# Mutations at a nanobody interface with a ROK family protein

The target was a ROK family protein from Kribbella turkmenica, possibly a single domain of it. The site comprised two helical segments, neighbouring loops and the arginine-rich tail. All structures and binding outcomes were computed, and none was tested experimentally.

Target sequence: MPSPDLPPVLALDVGGTKLAAGIVAADGTVQSFCQIETAVDEGPAAVVKRLLELGEQALTEAGSAPVAVGVGCGGPLDPRTGVILGPPGLPGWDNVPLGRLVSERFGLPTSVENDATAAALGEYRWGGWDVRGCRPRRSARRR

Starting nanobody (VHH): EVQLVESGGGVVQPGGSLRLSCVASRILFSLTSTAWYRQTPGNQRDWLATIFRIGIPAYADSVKGRFTVSRDNAKNTVYLQMNSLRPEDTALYYCRDLLNGYWGQGTLVTVSS

Predicted starting complex, target first:
Amino acid sequence: MPSPDLPPVLALDVGGTKLAAGIVAADGTVQSFCQIETAVDEGPAAVVKRLLELGEQALTEAGSAPVAVGVGCGGPLDPRTGVILGPPGLPGWDNVPLGRLVSERFGLPTSVENDATAAALGEYRWGGWDVRGCRPRRSARRR
Amino acid sequence: EVQLVESGGGVVQPGGSLRLSCVASRILFSLTSTAWYRQTPGNQRDWLATIFRIGIPAYADSVKGRFTVSRDNAKNTVYLQMNSLRPEDTALYYCRDLLNGYWGQGTLVTVSS
Repeated sequence: MPSPDLPPVLALDVGGTKLAAGIVAADGTVQSFCQIETAVDEGPAAVVKRLLELGEQALTEAGSAPVAVGVGCGGPLDPRTGVILGPPGLPGWDNVPLGRLVSERFGLPTSVENDATAAALGEYRWGGWDVRGCRPRRSARRR
Repeated sequence: EVQLVESGGGVVQPGGSLRLSCVASRILFSLTSTAWYRQTPGNQRDWLATIFRIGIPAYADSVKGRFTVSRDNAKNTVYLQMNSLRPEDTALYYCRDLLNGYWGQGTLVTVSS
């Protein structure tokens, strides 16, 4: 059982039908899970609000301390900026700054990719966190 | 650039209390999610507590019930109230801005008879 000391991450997933939020351990185990309907017809602002609230619920229910957020969303998207670029399953999502909205809400470094678990683990490994050594991230935060 | 400044460390007897403060520099309008860590020489920093931007606290098992993390948004400050201190709590204490990854320089807590 290596890496029991690694902190979890918050995973958020935006699907055309369902939104999901969960706390995911470093080994990929889901420790908390919440899911609701996307309601895409309400538009991107409403859907993002629901996603953020779902993430808060997952965080509260788990009582744990994630150090990063990973967001999964259908493409196209720009993983460098976390901007969503009009996925077919999400009408009206042109240039939605999802990564920024999530990072601002939770106060955590945030990655956006096609797989929420992979995004969260990527932020954990490549976002400048060495959670075993707790070393500071160097100057990459605005890029 | 952002600097975090810890304060409130000192020398106390076992069973005593201290309140640590973490203040963001004037460049940062408010602290976001903030965590406290401590470190003894030759060891890794140990996570103690986090207060998330949304107000939820979390604690390591080793300090639950003795330490409380809180924030005062008007003062742009996060606090760590440490009660029932033990010699094992002697360490250099750091706060960290989780969003941006900044660390403070640390404040020393010594618990000794």

Numbering is sequential along each chain, with no antibody scheme applied. Residues belong to the nanobody unless marked as the target's.

## CDR3 and the flanks of CDR2

In round 1, R96->N improved predicted binding. CDR3 residue R96 had packed against target W129, whereas asparagine made no persistent contact. The nanobody shifted and L98 gained target V67, so the shorter, neutral side chain may have allowed better seating. This variant became the current lead.

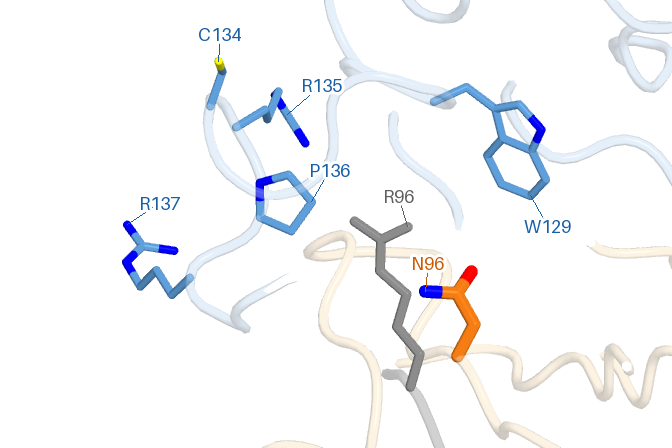
R96->N near target W129 and C134, with the old side chain in gray, the new one in orange and target residues in blue. Throughout, dashed lines are the polar contacts of just the one model drawn; only those that persist from model to model count as bonds in the text.

Round 2 paired R53->L + Y59->G in CDR2, and predicted binding was far weaker, with no reliable binding mode. R53 had packed on target E104 and G107 and hydrogen-bonded to the E104 backbone, which a leucine side chain cannot do. Y59 had only grazed target G63, but its replacement may also have mattered.

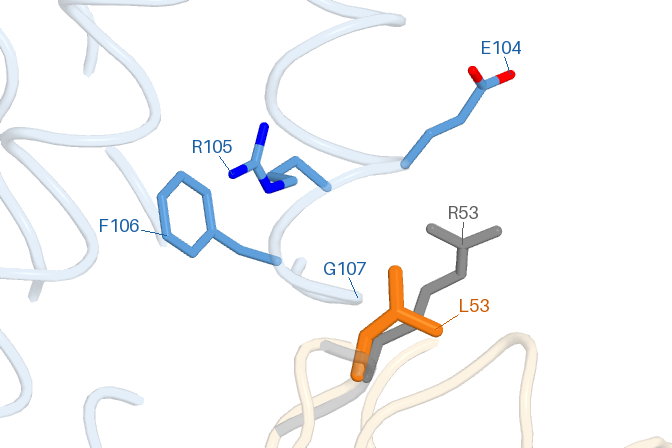
R53->L beside target E104, R105, F106 and G107.

Y59->D + Y102->G, in round 3, greatly reduced predicted binding. Position 59 still grazed target G63, and CDR3 position 102 still lacked a stable partner. L98 lost target V67, S33 exchanged one hydrogen bond to target G107 for another, and I56 and A58 gained packing. These mixed changes did not explain so large a decline.

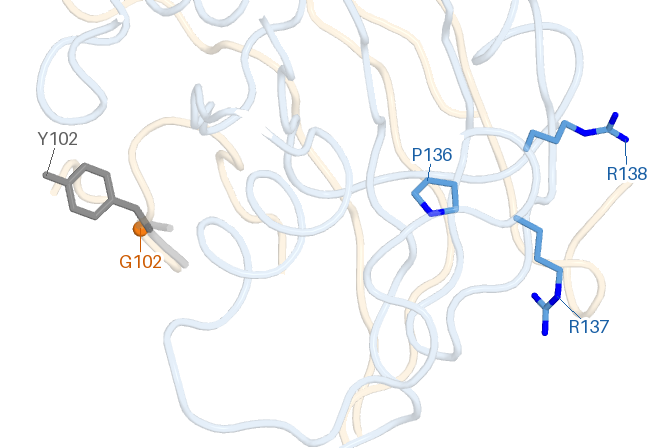
Y102->G near target P136, R137 and R138.

The round 4 variant, N96->D + Y102->F, was predicted to bind much worse. Neither original residue had held a steady contact, yet no dependable complex emerged, leaving the cause unclear.

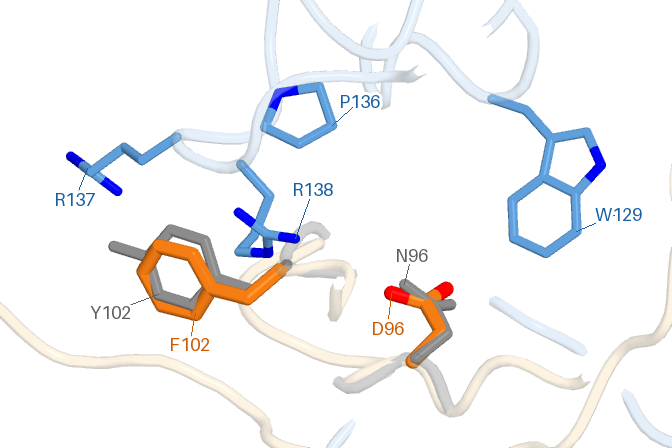
N96->D + Y102->F laid onto the earlier pose, near target W129, P136 and R138.

In round 5, L98->R was predicted to be strongly deleterious. The leucine had rested against target V67 and L108, and the mutant found no settled position. This hydrophobic patch probably could not accommodate a long, charged side chain.

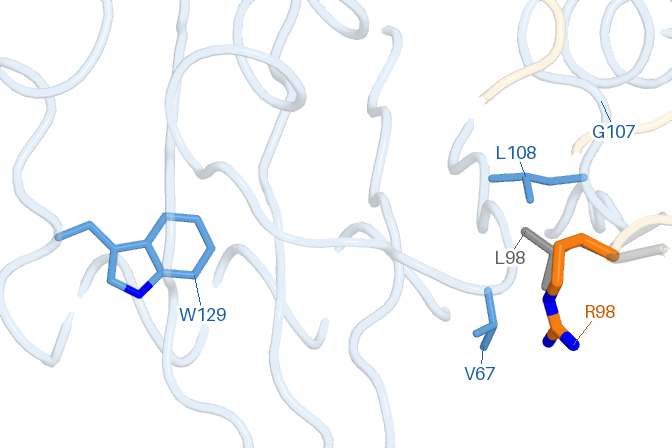
L98->R beside target V67, G107, L108 and W129.

## CDR1 and CDR2 along the helices

Predicted binding was stronger with L28->E + I54->T in round 6. CDR1 position 28 had no lasting contact before or after. I54 had packed on target E56 and R105; the smaller, more polar threonine kept E56 and met F106 instead. As the nanobody shifted, S33 gained a hydrogen bond to the target G107 backbone and A58 loosened from target A65. Both mutations entered the current lead, their contributions unresolved.

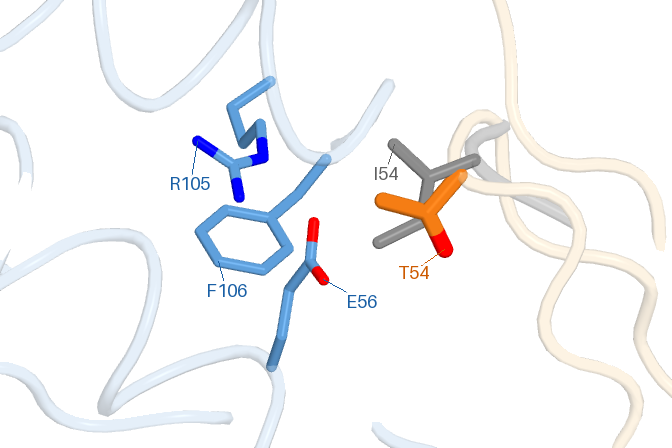
I54->T beside target E56, R105 and F106.

Round 7 introduced T32->V + A58->K, which sharply reduced predicted binding. T32 in CDR1 and A58 in CDR2 had only brushed target G107 and A65, respectively. Such light contacts did not account for the absence of a credible complex.

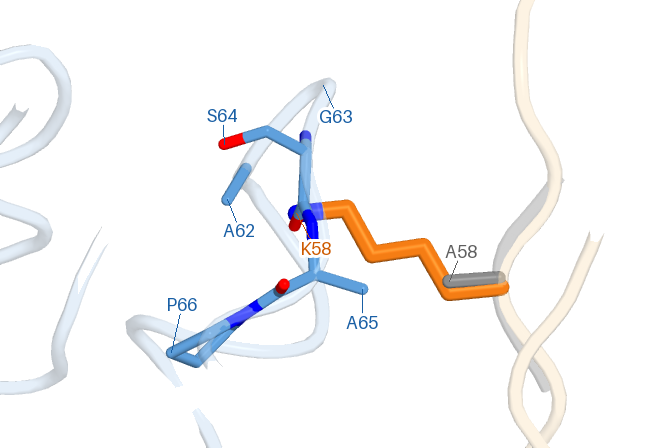
A58->K laid onto the earlier pose, beside target A62, G63, S64, A65 and P66.

In round 8, L31->R + A58->K was predicted to be beneficial. Position 31 remained marginal at target G107. Unlike alanine, K58 packed on target L59 and A65 and hydrogen-bonded to the backbones of target L59, T60 and A62. Lysine plausibly suited this helix end, where exposed carbonyls welcome a positive charge.

Elsewhere, Y37 gained target C134, I56 gained target T60, and the N100 backbone bonded to target R138. S33 lost one bond to target G107, while R53 and L99 lost packing on target E104 and P109, respectively. The pair became part of the current lead. K58 was not tested alone, but its presence here suggested that T32->V had been the liability in round 7.

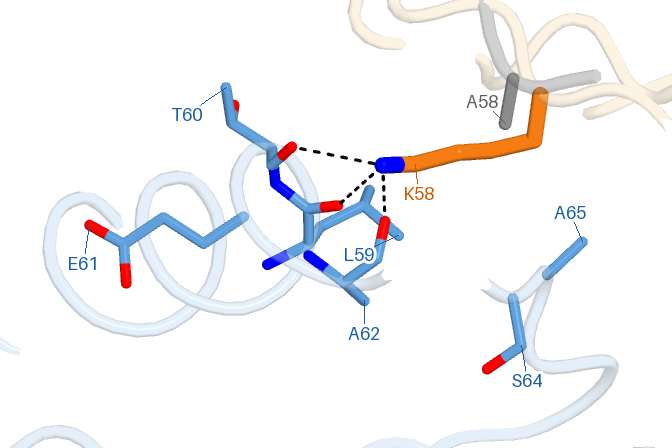
A58->K beside target L59, T60, A62 and A65.

## The centre of the site

F52->E made predicted binding far weaker in round 9. The CDR2 phenylalanine had packed among target L59, A65, P66 and L108, and glutamate yielded no stable arrangement. Losing the ring and placing a charge in this nonpolar cluster were the likely costs.

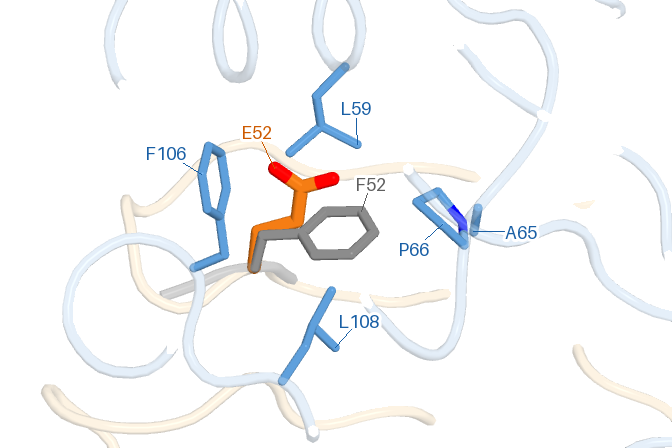
F52->E laid onto the earlier pose, among target L59, A65, P66, F106 and L108.

For I56->G + L98->P, in round 10, predicted binding was greatly reduced, and no convincing complex formed in the model. I56 had covered target E56, L59 and T60, and L98 had met target L108. Glycine removed a packing side chain and proline constrained the CDR3 backbone, so either could have been responsible.

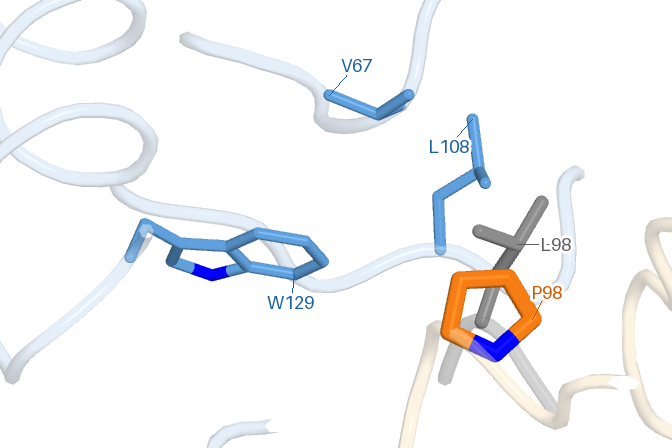
L98->P laid onto the earlier pose, near target V67, L108 and W129.

Round 11 combined F52->Y + T54->S and was predicted to bind far worse, without a well-defined orientation. Tyrosine added a hydroxyl to the ring that had occupied the nonpolar cluster, while serine removed a methyl from the residue packed on target E56 and F106. Their effects could not be separated.

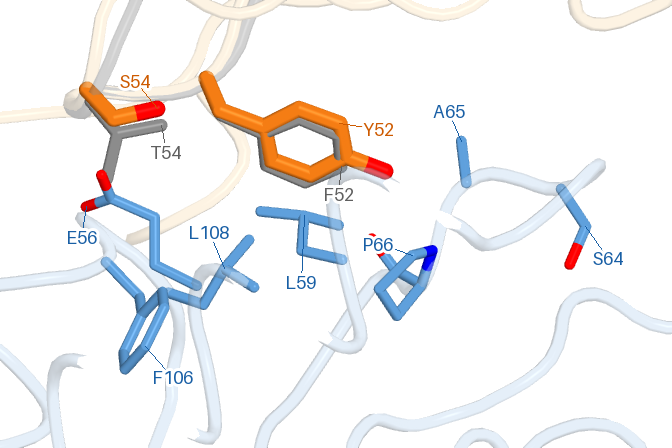
F52->Y + T54->S laid onto the earlier pose, near target E56, L59, P66, F106 and L108.

## The helix ends and the tail

K58->S + Y102->E was predicted to be highly deleterious in round 12. Serine only skimmed target S64 and A65, apparently too short to retain the lysine's backbone bonds. Glutamate lost the packing Y102 had by then acquired on target A140. The nanobody moved, separating I56, N100 and W103 from target T60, R138 and C134, respectively. Both edges of the interface lost contacts, so neither mutation could be singled out.

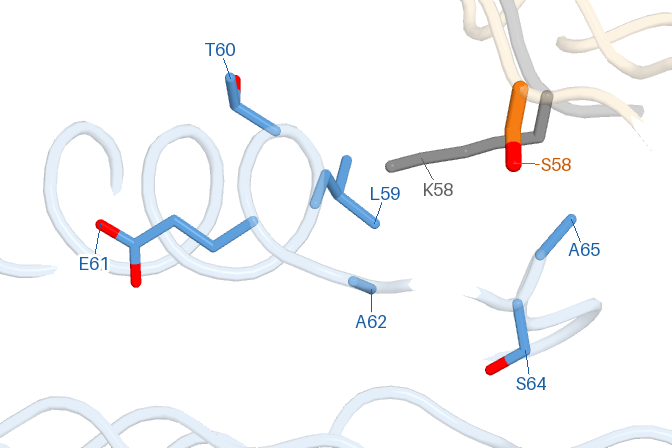
K58->S beside target L59, T60, A62, S64 and A65.

In round 13, S33->T alone left predicted binding much weaker. This CDR1 serine had hydrogen-bonded to the target F106 backbone and made a main-chain bond with target G107. Threonine kept the hydroxyl but gave no trustworthy placement, suggesting too little room for an extra methyl.

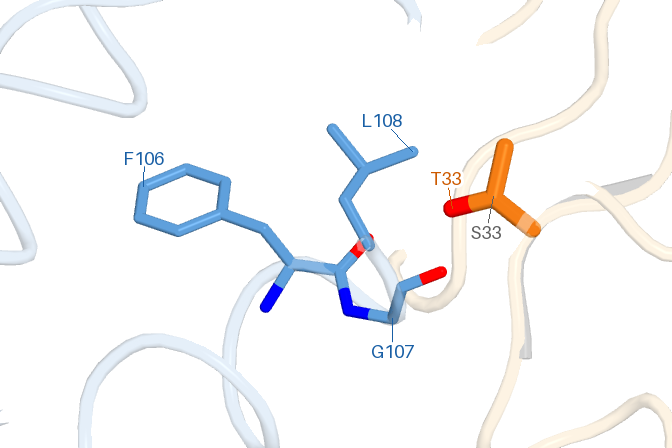
S33->T laid onto the earlier pose, beside target F106, G107 and L108.

Predicted binding also fell steeply with S33->Q + L99->M in round 14, and the binding mode was undefined. A bulkier glutamine at the backbone-bonding position fitted the same crowding explanation. However, CDR3 residue L99 had packed on target G107 and L108, and methionine may have disturbed that fit.

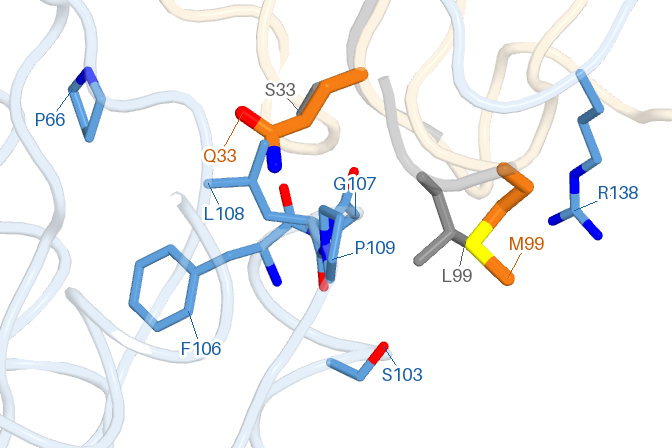
S33->Q + L99->M laid onto the earlier pose, near target F106, G107, L108 and P109.

The round 15 pair, T50->K + R53->K, was predicted to bind much worse and could not be placed reliably. T50, in CDR2, had lightly touched target A65; R53 had bonded to the target E104 backbone and packed on target F106 and G107. Lysine may have crowded position 50, or failed to replace arginine's flat hydrogen-bonding group at 53 despite keeping its charge.

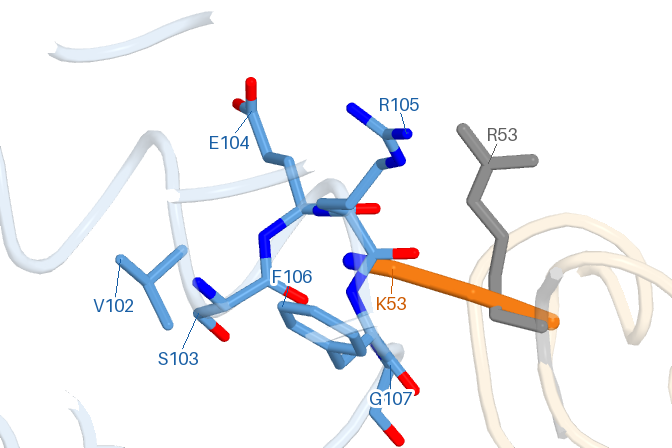
R53->K laid onto the earlier pose, beside target E104, R105, F106 and G107.

In round 16, F52->Y + Y102->A greatly reduced predicted binding, with no clear docking geometry. F52 had filled the cluster around target L59 and L108, and Y102 had rested on target A140. The echo of round 11 suggested a poorly tolerated hydroxyl at 52, although both variants carried a second mutation.

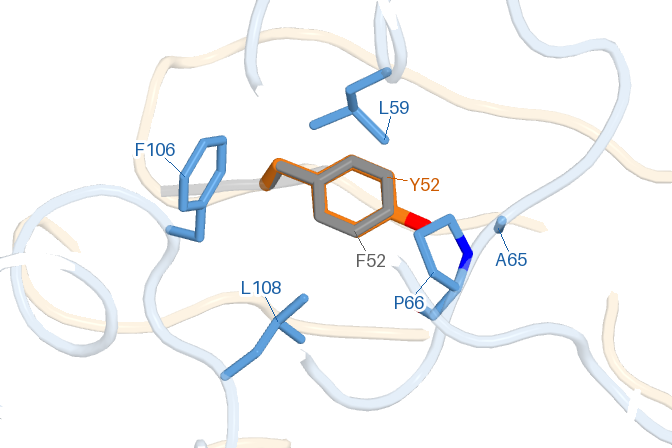
F52->Y laid onto the earlier pose, among target L59, A65, P66, F106 and L108.

## The interface as a whole

The best design came from round 8 and carried L28->E + L31->R + I54->T + A58->K + R96->N. It was predicted to bind far better than the starting nanobody, with a well-defined interface.

Final sequence: EVQLVESGGGVVQPGGSLRLSCVASRIEFSRTSTAWYRQTPGNQRDWLATIFRTGIPKYADSVKGRFTVSRDNAKNTVYLQMNSLRPEDTALYYCNDLLNGYWGQGTLVTVSS

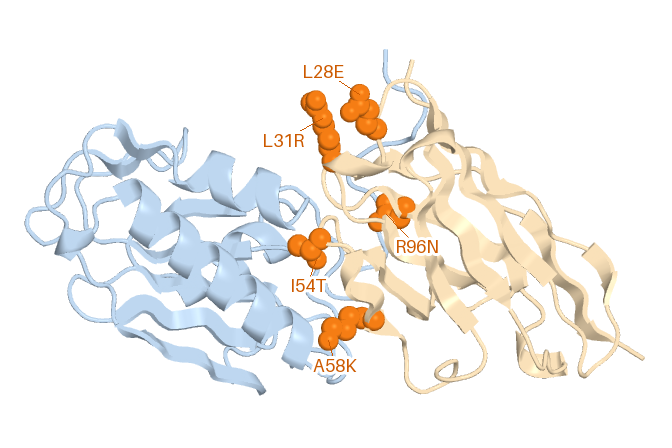
The final complex, with the target in pale blue, the nanobody in pale orange and side chains differing from the start as orange spheres.

The predictions favored a hydrophobic centre: phenylalanine at 52 among target L59, A65, P66 and L108, and leucine at 98 against target L108, supported by I56 and L99. Around it, they favored hydrogen bonds to the target backbone, from a small serine at 33 and, on evidence from paired mutations, arginine at 53 and lysine at 58. Threonine at 54 and asparagine at 96 accompanied better predicted binding. Framework residues Y37, Q44, R45 and W103, together with N100 and Y102, engaged the target's tail in the model.

The clearest changes to avoid, by these predictions, were glutamate at 52, arginine at 98 and added bulk at 33. Replacing T32, Y59 or Y102 also warranted caution despite their sparse contacts, although each was changed only alongside another residue.